Mutational analysis of a minibinder against a Sulfurovum RCK N-terminal domain-containing protein

The target was an RCK N-terminal domain-containing protein from Sulfurovum, possibly a single domain of it, with the sequence: MLLFGHPLIQTEQWFRVDLLSSIDLTPPNCTIVLADIEKYADIAKHCKENSVSFACEVSSIKQAVIANALNADYILCRDKRQAVEIQKVANEYLWSAKVISIIDDENDIESIAKLGIDGAVINSHIKSCLSQ

The starting minibinder had the sequence: QKIKNHRYYEVSPFYEQIIEEFEKEVQVLKKILKILLQRGDDSDEFEKLAEIAKKLIRDLQSLIKKARRSSSPSFEEIKALIIKIIQILIMMAQ

Folding the sequences together gives this model.
Amino acid sequence: MLLFGHPLIQTEQWFRVDLLSSIDLTPPNCTIVLADIEKYADIAKHCKENSVSFACEVSSIKQAVIANALNADYILCRDKRQAVEIQKVANEYLWSAKVISIIDDENDIESIAKLGIDGAVINSHIKSCLSQ
Amino acid sequence: QKIKNHRYYEVSPFYEQIIEEFEKEVQVLKKILKILLQRGDDSDEFEKLAEIAKKLIRDLQSLIKKARRSSSPSFEEIKALIIKIIQILIMMAQ
């Protein structure tokens, strides 16, 4: 199981962006986070074309399919039941994209692991890239 | 269009060729899994091995993708995962 944002486990930084130009302000080797794959599809396409690691939030299997087709590294889901359904599709079609549950804190880690979801991210690990 | 920071790397032709061979290996492993699923039984053991193989192939694809972005890719980790998948596929074939 993948785990992001836990203090005992060093992982890359994750930055939410809402403008294409904001990517140039992010640190090297970070993961770009898109709040809505459909709204920010142009940013996702840029990430795909330039081999930039990115994650995107989805709320449906349709959005998850789009995210994987755009070469997302991580498909983020807030609802555990939706994450289980997306995980089934990802396994069936052998997606490279990992299904990641957004969790509030480490107390949710065990439940995510028991559901067989690819991983979890603690919400505080997702930083905003406003002005730098 | 290139991002101006060093988020991505130009992979040497030597590393790129190695990564391309790993990607070909992934396609072979997927084909083998498809054949075994078509000829396999519905036993709990076979189904459990099938689910493990699917997850490991997905991990392998993710690991190769990360290697393309690295200035110093770890091919040992990729090779170890390929061997583990082959072992699971052999167990499914028995």
């Amino acid at each position: 199981m993948l785990l992001f944002g836990h203090p005992l486990i060093q992982t890359e930084q994750w930055f939410r962006v809402d403008l294409l130009s904001s990517i140039d302000l992010t640190p090297p080797n970070c993961t770009i986070v898109l709040a809505d794959i459909e709204k920010y599809a142009d940013i996702a396409k840029h990430c795909k074309e330039n081999s930039v690691s990115f994650a995107c939030e989805v709320s449906s299997i349709k959005q998850a399919v789009i995210a994987n087709a755009l070469n997302a590294d991580y498909i983020l889901c807030r609802d555990k039941r939706q994450a289980v359904e997306i995980q089934k599709v990802a396994n069936e079609y052998l997606w490279s994209a990992k299904v990641i549950s957004i969790i509030d804190d480490e107390n949710d880690i065990e439940s995510i692991a028991k559901l067989g979801i690819d991983g979890a991210v603690i919400n505080s690990h997702i930083k905003s890239c406003l002005s730098q | 269009q290139k991002i101006k920071n060093h988020r991505y790397y130009e992979v040497s032709p030597f590393y790129e060729q190695i990564i391309e061979e790993f990607e070909k290996e992934v396609q072979v492993l997927k084909k083998i899994l498809k054949i075994l699923l078509q000829r396999g039984d519905d036993s709990d053991e076979f189904e459990k091995l099938a689910e493990i193989a699917k997850k490991l192939i997905r991990d392998l694809q993710s690991l190769i993708k990360k290697a393309r972005r690295s200035s110093s890719p770890s091919f040992e980790e990729i090779k170890a995962l390929i061997i583990k998948i082959i072992q699971i596929l052999i167990m499914m074939a028995q």

All structures and binding effects described here were computed rather than measured.

(1) The first variant was N5T/K30E/K66E. The binder's Asn5, in its N-terminal loop, had hydrogen-bonded to the backbone of target Thr26; Lys30, on helix 1, had rested against target Leu94; and Lys66, on helix 2, had hydrogen-bonded to target Tyr74. After these mutations, the predicted affinity was lower, and the starting design was retained. Glu30 still met Leu94, but Thr5 only grazed target Asp24 and Glu66 had no stable partner. New bonds from binder Gln61 and Ser62 to the target's Ser96 backbone apparently did not compensate.

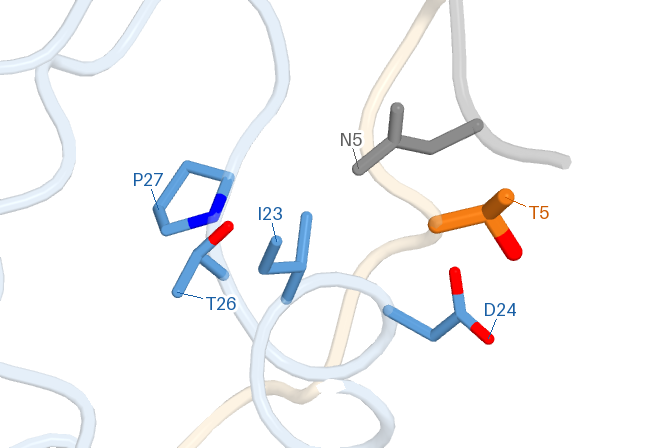
N5T near target Asp24 and Thr26, with the old side chain in gray, the new one in orange and target residues in blue. Only one of the repeated predictions is pictured each time, with dashes for its possible hydrogen bonds; some don't hold up in repeat predictions, and the text doesn't count them.

(2) E51K/R58Y/R69H altered helix 2. Glu51 had made no lasting contact, whereas Arg58 had hydrogen-bonded to target Asn91 and the backbone of Ala90, Trp95 and Ala97, and formed a salt bridge with Asp118. Arg69 had bonded to the target's Ser51 backbone and paired with Asp73. The predicted verdict on binding was strongly unfavorable. No reliable pose emerged, plausibly because neither aromatic ring could reproduce arginine's combination of reach, charge and hydrogen-bond donors.

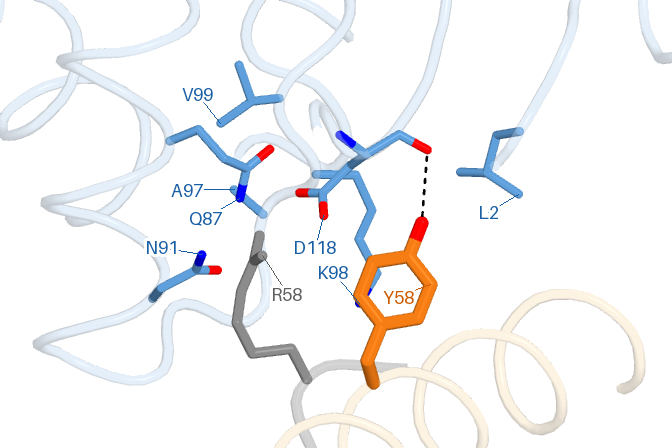
R58Y with target Asn91, Ala97, Lys98 and Asp118.

(3) In Q1E/D59E/R69Q, the terminal Gln1 had brushed target His46 and Asn50, Asp59 on helix 2 had paired with target Lys98, and Arg69 with Asp73. These mutations were predicted to make binding much worse. Glu1 lost contact and the binder's Asn5 bond disappeared, although Glu59 preserved its salt bridge. Gln69 offered Asp73 only a neutral hydrogen bond and no longer bonded to Ser51, suggesting that polarity alone was insufficient there.

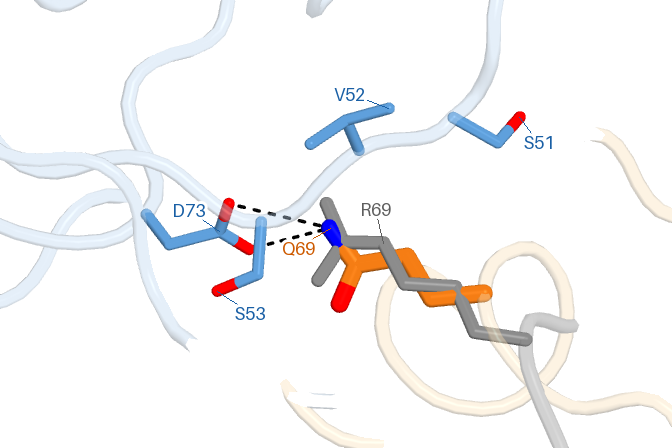
R69Q with target Ser51, Ser53 and Asp73.

(4) N5L/K30V/R69S replaced the binder residues that had met target Thr26, Leu94 and Asp73, respectively. Afterwards, the computed affinity was lower. Leu5 disengaged, Val30 scarcely reached Leu94, and Ser69 merely lay against target Ser53. The pose shifted, bringing binder Arg7 against target Thr26 and Tyr8 against Ile23 and Asp24, which may have partly offset the lost salt bridge.

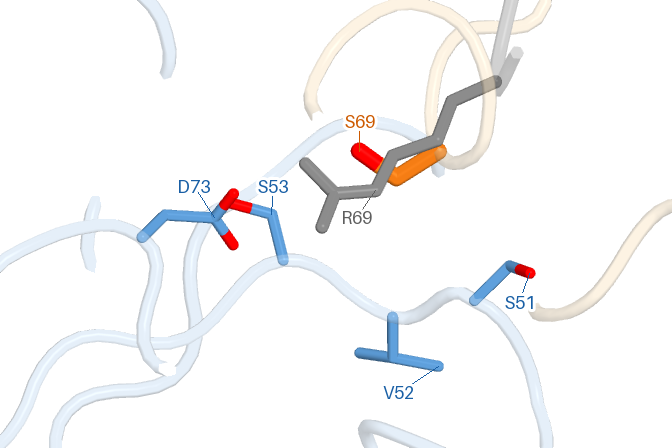
R69S with target Ser51, Ser53 and Asp73.

(5) I3S/K30V/R58L changed the loop residue Ile3, which had nestled among target Ile23, His46, Asn50 and Val52, along with Lys30 beside Leu94 and Arg58 beside Asp118. The modelled outcome for binding was markedly unfavorable, and the binder could not be placed with confidence. Serine gave up hydrophobic bulk and leucine gave up side-chain hydrogen bonding, so separate parts of the interface probably suffered together.

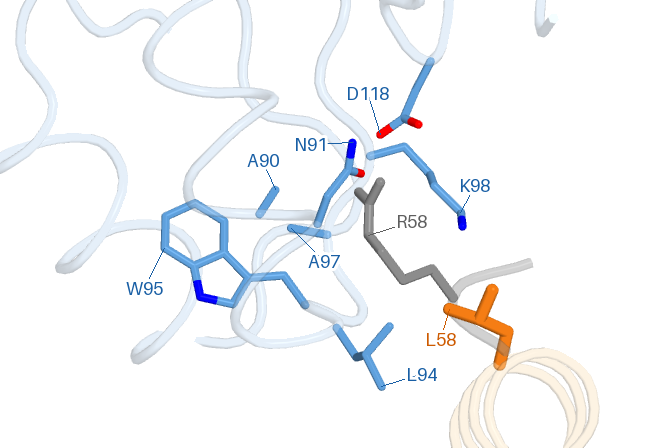
R58L with target Ala90, Asn91, Trp95 and Asp118.

(6) In R7W/L33E/R69F, the loop residue Arg7 had lacked a stable partner, Leu33 on helix 1 had grazed target Leu94, and Arg69 had paired with Asp73. The variant was predicted to bind far less well. Trp7 lay against target Pro28 and Glu33 remained marginal, while the binder's Asn5 bond was lost. Phe69 touched target Ser51 but could not complement the charge of Asp73, a likely source of the decline.

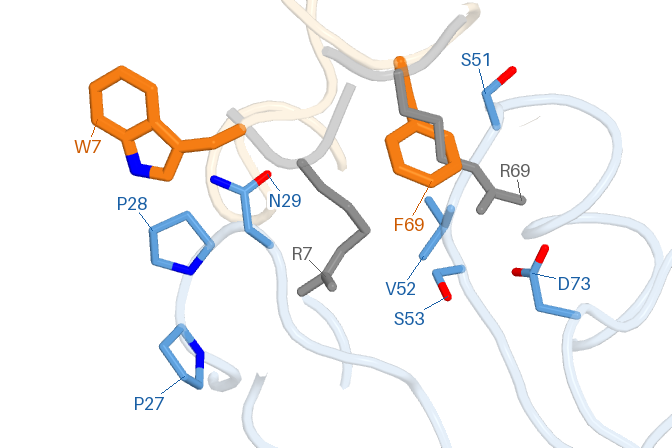
R69F and R7W with target Pro28, Ser51 and Asp73.

(7) R7F/R58S/K65Q changed the unengaged Arg7, the extensively bonded Arg58, and Lys65 on helix 2, which had hydrogen-bonded to target Asn71 and the Ala72 backbone and paired with Asp73. After these mutations, the expected affinity was much lower. No credible complex was obtained, perhaps because positive charges facing target Asp118 and Asp73 were removed at once.

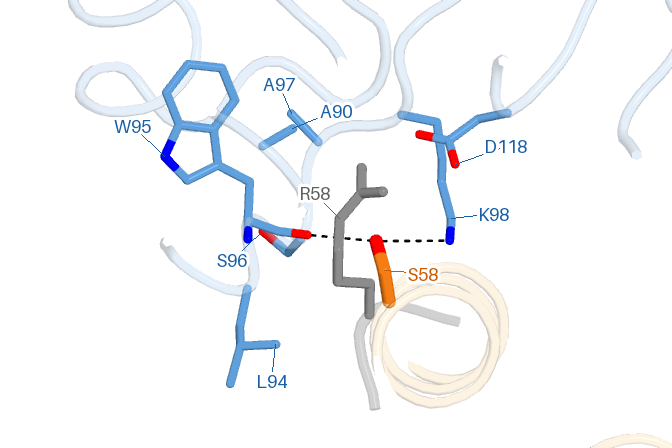
R58S with target Ala90, Trp95, Ala97 and Asp118.

(8) Q61Y/S62A/K65R lay within helix 2. Gln61 had bonded to the backbone of target Leu94, Ser62 had lightly touched target Ser96 and Lys98, and Lys65 had engaged Asn71 and Asp73. The predicted verdict was strongly unfavorable. Tyr61 lay against Ser96 without the backbone bond, Ala62 stayed peripheral, and the binder's Asn5 bond vanished. Arg65 kept the salt bridge and added a bond to Ser96, so the contacts did not fully explain so large a decline.

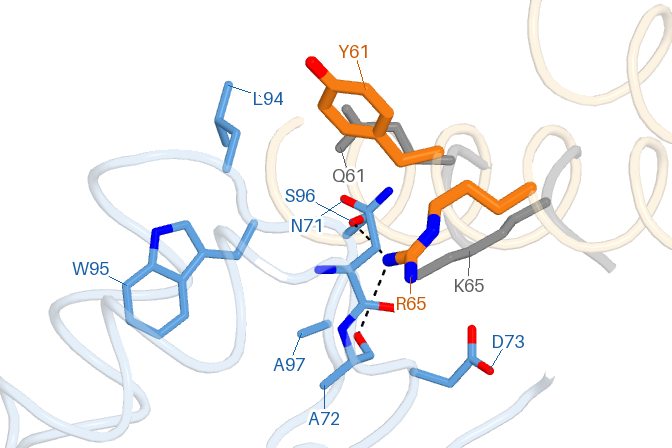
K65R and Q61Y with target Asn71, Asp73, Leu94 and Ser96.

(9) I3L/Y8L/R58Y altered Ile3 in the patch around target Ile23, the loop residue Tyr8, which had skimmed target Ser51, and Arg58 opposite Asp118. The mutations were computed to weaken binding greatly. As with the earlier tyrosine at position 58, no dependable pose was found. Since the loop mutations retained hydrophobic character, the missing arginine was the likelier cause.

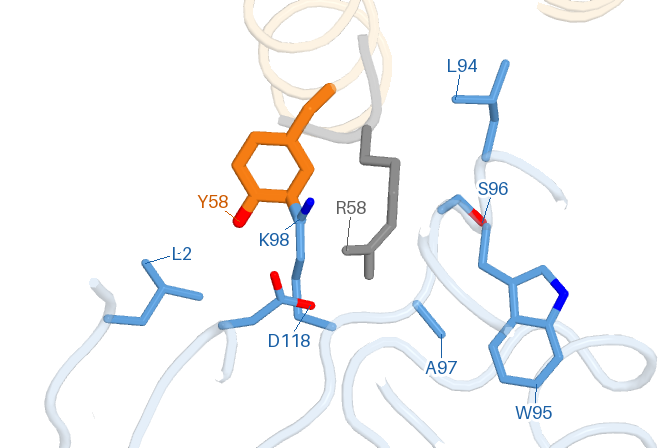
R58Y with target Leu94, Trp95, Ala97 and Asp118.

(10) R7A/K30L/R69N replaced the unpartnered Arg7, Lys30 against target Leu94, and Arg69 at Ser51 and Asp73. The predicted affinity was then far lower. Ala7 and Leu30 made only glancing contacts, and binder Asn5 and Gln61 lost their bonds to the target backbone. Asn69 touched Ser51 but no longer engaged Asp73, consistent with a need for length and positive charge.

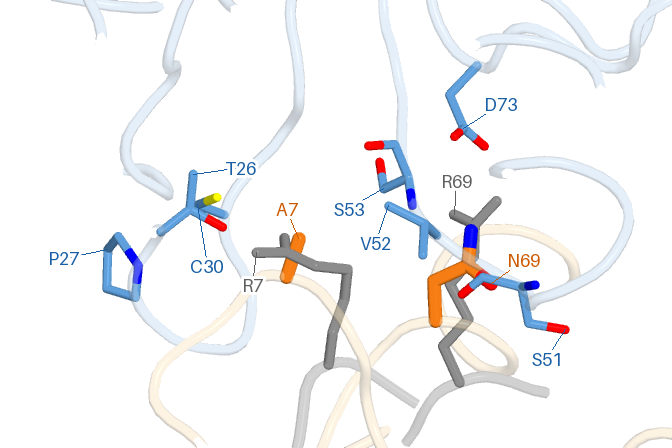
R69N and R7A with target Pro27, Ser51, Val52 and Asp73.

(11) In Y9L/K65N/K66L, the loop residue Tyr9 had hydrogen-bonded to target Asn29, Lys65 had engaged Asn71 and Asp73, and Lys66 had bonded to Tyr74. The computed verdict was decidedly unfavorable. Neither leucine held a contact, and the short Asn65 hardly reached Asp73. Binder Ser62 gained a bond to the target backbone, but Asn5 and Gln61 lost theirs. The cumulative loss of polar contacts probably explained the result.

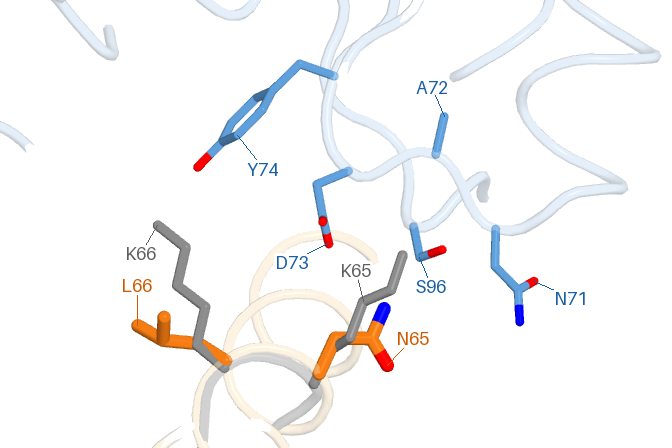
K65N and K66L with target Asn71, Asp73 and Tyr74.

(12) K2N/R7P/Y9P was confined to the loop, where Lys2 had brushed target Asn50, Arg7 had been unengaged and Tyr9 had bonded to Asn29. The variant was predicted to bind about as well as the starting design, which remained the best design so far. Asn2 grazed target Asp24, neither proline made lasting contact, and Asn5 released Thr26. The hydrogen bonds of Asn5 and Tyr9 therefore appeared dispensable.

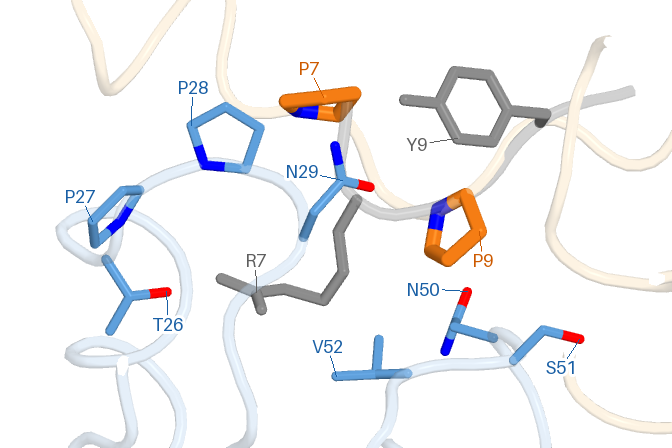
R7P and Y9P with target Pro27, Pro28 and Asn29.

(13) In L29F/K55R/Q61R, Leu29 on helix 1 had made no stable contact. On helix 2, Lys55 had just reached target Asn91, Lys98 and Gly116, and Gln61 had bonded to the Leu94 backbone. After these mutations, the predicted affinity was higher, and the variant became the best design so far. Phe29 remained unengaged, Arg61 preserved the glutamine's contacts, and binder Tyr8 settled against target Asn50. Arg55 bonded to the Gly116 backbone and paired with Asp118, making its longer, charged side chain the most plausible contributor.

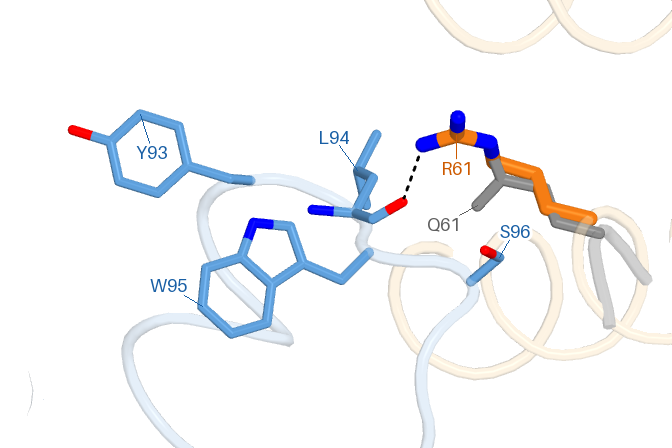
Q61R with target Leu94, Trp95 and Ser96.

(14) R7P/V28I/L33H was made on variant 13, in which Arg7 now bonded to the backbone of target Pro27 and rested against Val52. On helix 1, Val28 had been unengaged and Leu33 had grazed target Leu94. The predicted verdict was unfavorable. None of the new residues held a contact. Proline at position 7 had been tolerated in variant 12, but here it displaced an engaged residue, which may explain the difference.

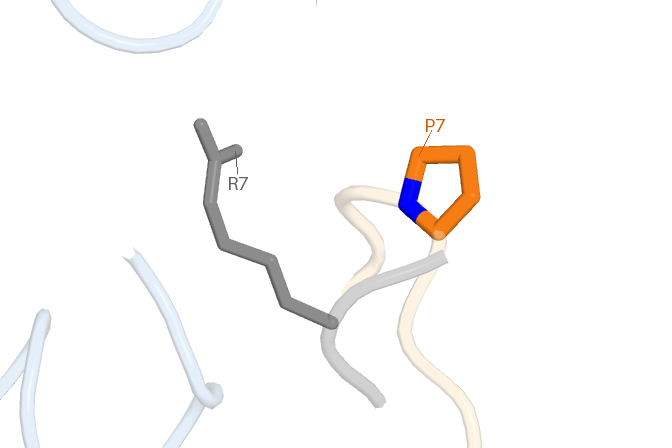
R7P, with the old binder laid onto the new pose and no target residue close enough to be drawn.

(15) R7F/K54D/R58Q, also built on variant 13, changed Arg7 at target Pro27, Arg58 at Asp118, and Lys54 on helix 2, which had paired with target Glu92 and lain against Leu94. These mutations were expected to make binding much worse. No trustworthy pose resulted. Glutamine probably could not sustain the network of Arg58, and Asp54 may have been repelled by Glu92.

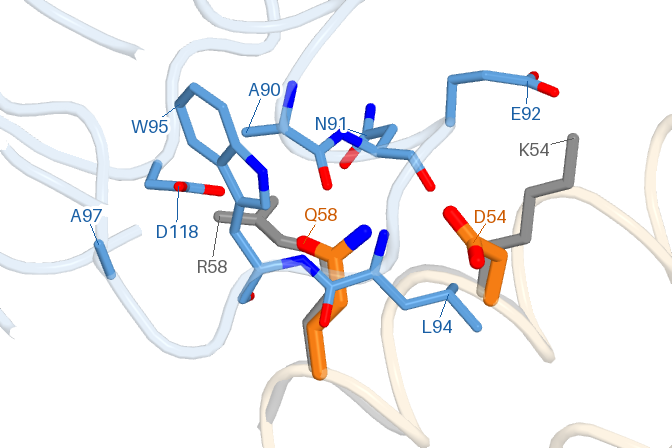
R58Q and K54D with target Glu92, Leu94 and Asp118, the variant laid onto the earlier design's pose.

(16) R7Y/K54V/S62Y replaced Arg7 at target Pro27 and Val52, Lys54 at Glu92, and Ser62, which had only skimmed Ser96 and Lys98. The modelled affinity was then higher, and these mutations joined those of variant 13 in the best design so far. Tyr7 lay among target Ile23, His46, Asn50 and Val52 and hydrogen-bonded to His46. Tyr62 rested against target Tyr74 and Lys98 and bonded to Tyr74, while Val54 met Asn91 and Leu94. The added nonpolar contact and hydroxyl bonds seemingly outweighed the lost Glu92 salt bridge, although no mutation was tested alone.

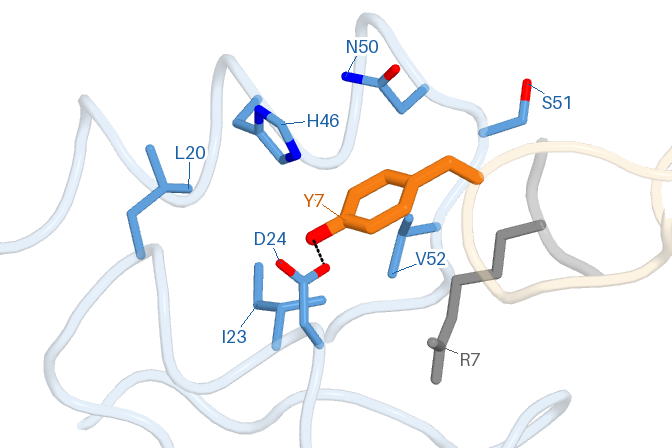
R7Y with target Ile23, His46, Asn50 and Val52.

(17) V54N/D59N/R69D was made on variant 16, where Val54 had touched target Asn91 and Leu94, Asp59 had paired with Lys98, and Arg69 with Asp73. The computed verdict was strongly unfavorable. Asn54 retained only Leu94, Asn59 reduced its salt bridge to a hydrogen bond, and binder Arg55 lost its pairing with Asp118. Asp69 placed a negative charge beside Asp73, probably turning attraction into repulsion.

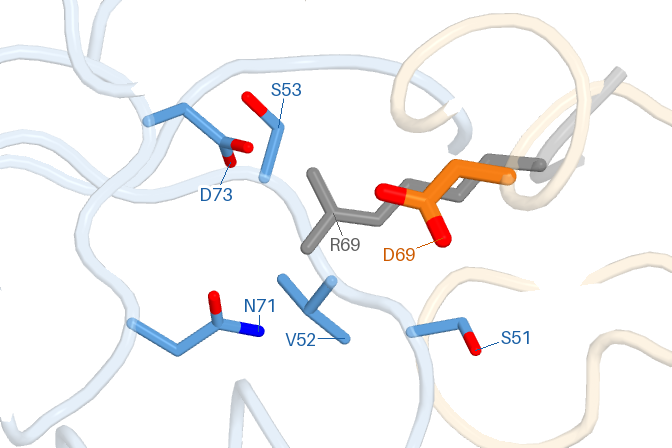
R69D with target Ser51, Ser53 and Asp73.

(18) In L33F/R58A/R61M, again made on variant 16, Leu33 had rested against target Leu94, Arg58 had held its network around Asp118, and Arg61 had bonded to the Leu94 backbone. The variant was predicted to bind far more weakly. Phe33 and Met61 both met Leu94, and binder His6 and Tyr7 gained bonds to target Asp24 and Asn29, respectively. However, Ala58 only grazed Trp95 and Lys98, and Met61 lacked the backbone bond, suggesting that nonpolar contact could not replace these polar interactions.

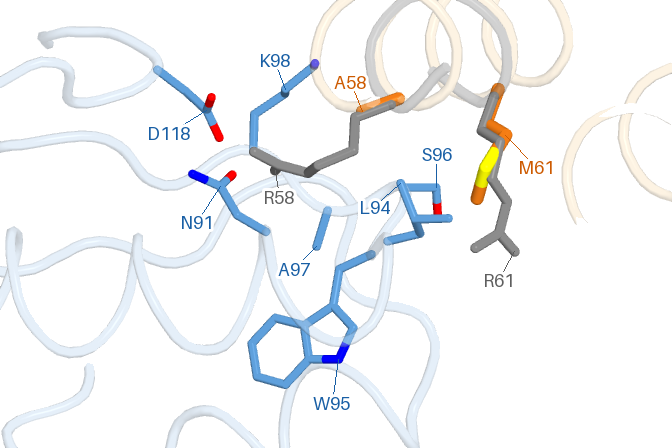
R58A and R61M with target Leu94, Trp95, Ser96 and Asp118.

The best design overall was variant 16, which carried R7Y/L29F/K54V/K55R/Q61R/S62Y. It had a confidently modelled interface and was predicted to bind better than the starting design. Its sequence was: QKIKNHYYYEVSPFYEQIIEEFEKEVQVFKKILKILLQRGDDSDEFEKLAEIAVRLIRDLRYLIKKARRSSSPSFEEIKALIIKIIQILIMMAQ

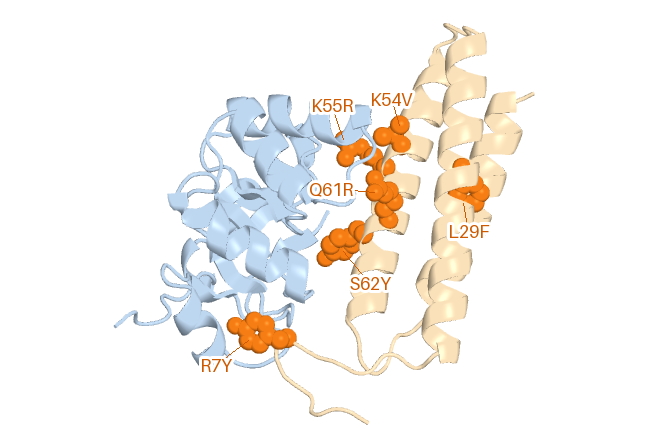
The whole final complex, with the target in pale blue, the binder in pale orange and the side chains that differ from the start as orange spheres.

Taken together, the predictions favored a binder whose helix 2 presented long, positively charged side chains to the target's aspartates and backbone carbonyls. Arg58, facing Asp118 and the backbone around Trp95, and Arg69, facing Asp73 and Ser51, appeared central: every variant replacing either fared worse, though always with other mutations present. Lys65 at Asn71 and Asp73, Arg55 at Gly116 and Asp118, an acidic residue at position 59 opposite Lys98, and a hydrogen-bond donor at position 61 for the Leu94 backbone completed the polar interface.

Around it, the predictions favored tyrosine at position 7 in the target's Ile23, His46, Asn50 and Val52 patch, tyrosine at position 62 beside Tyr74, and nonpolar contact with Leu94 from binder Leu33, Val54 and Ile57. The loop's hydrogen bonds from positions 5 and 9 seemed expendable. The predictions argued against short, neutral or aromatic replacements at positions 58 and 69, against neutralizing position 65, and against placing acidic side chains near target Asp73 or Glu92.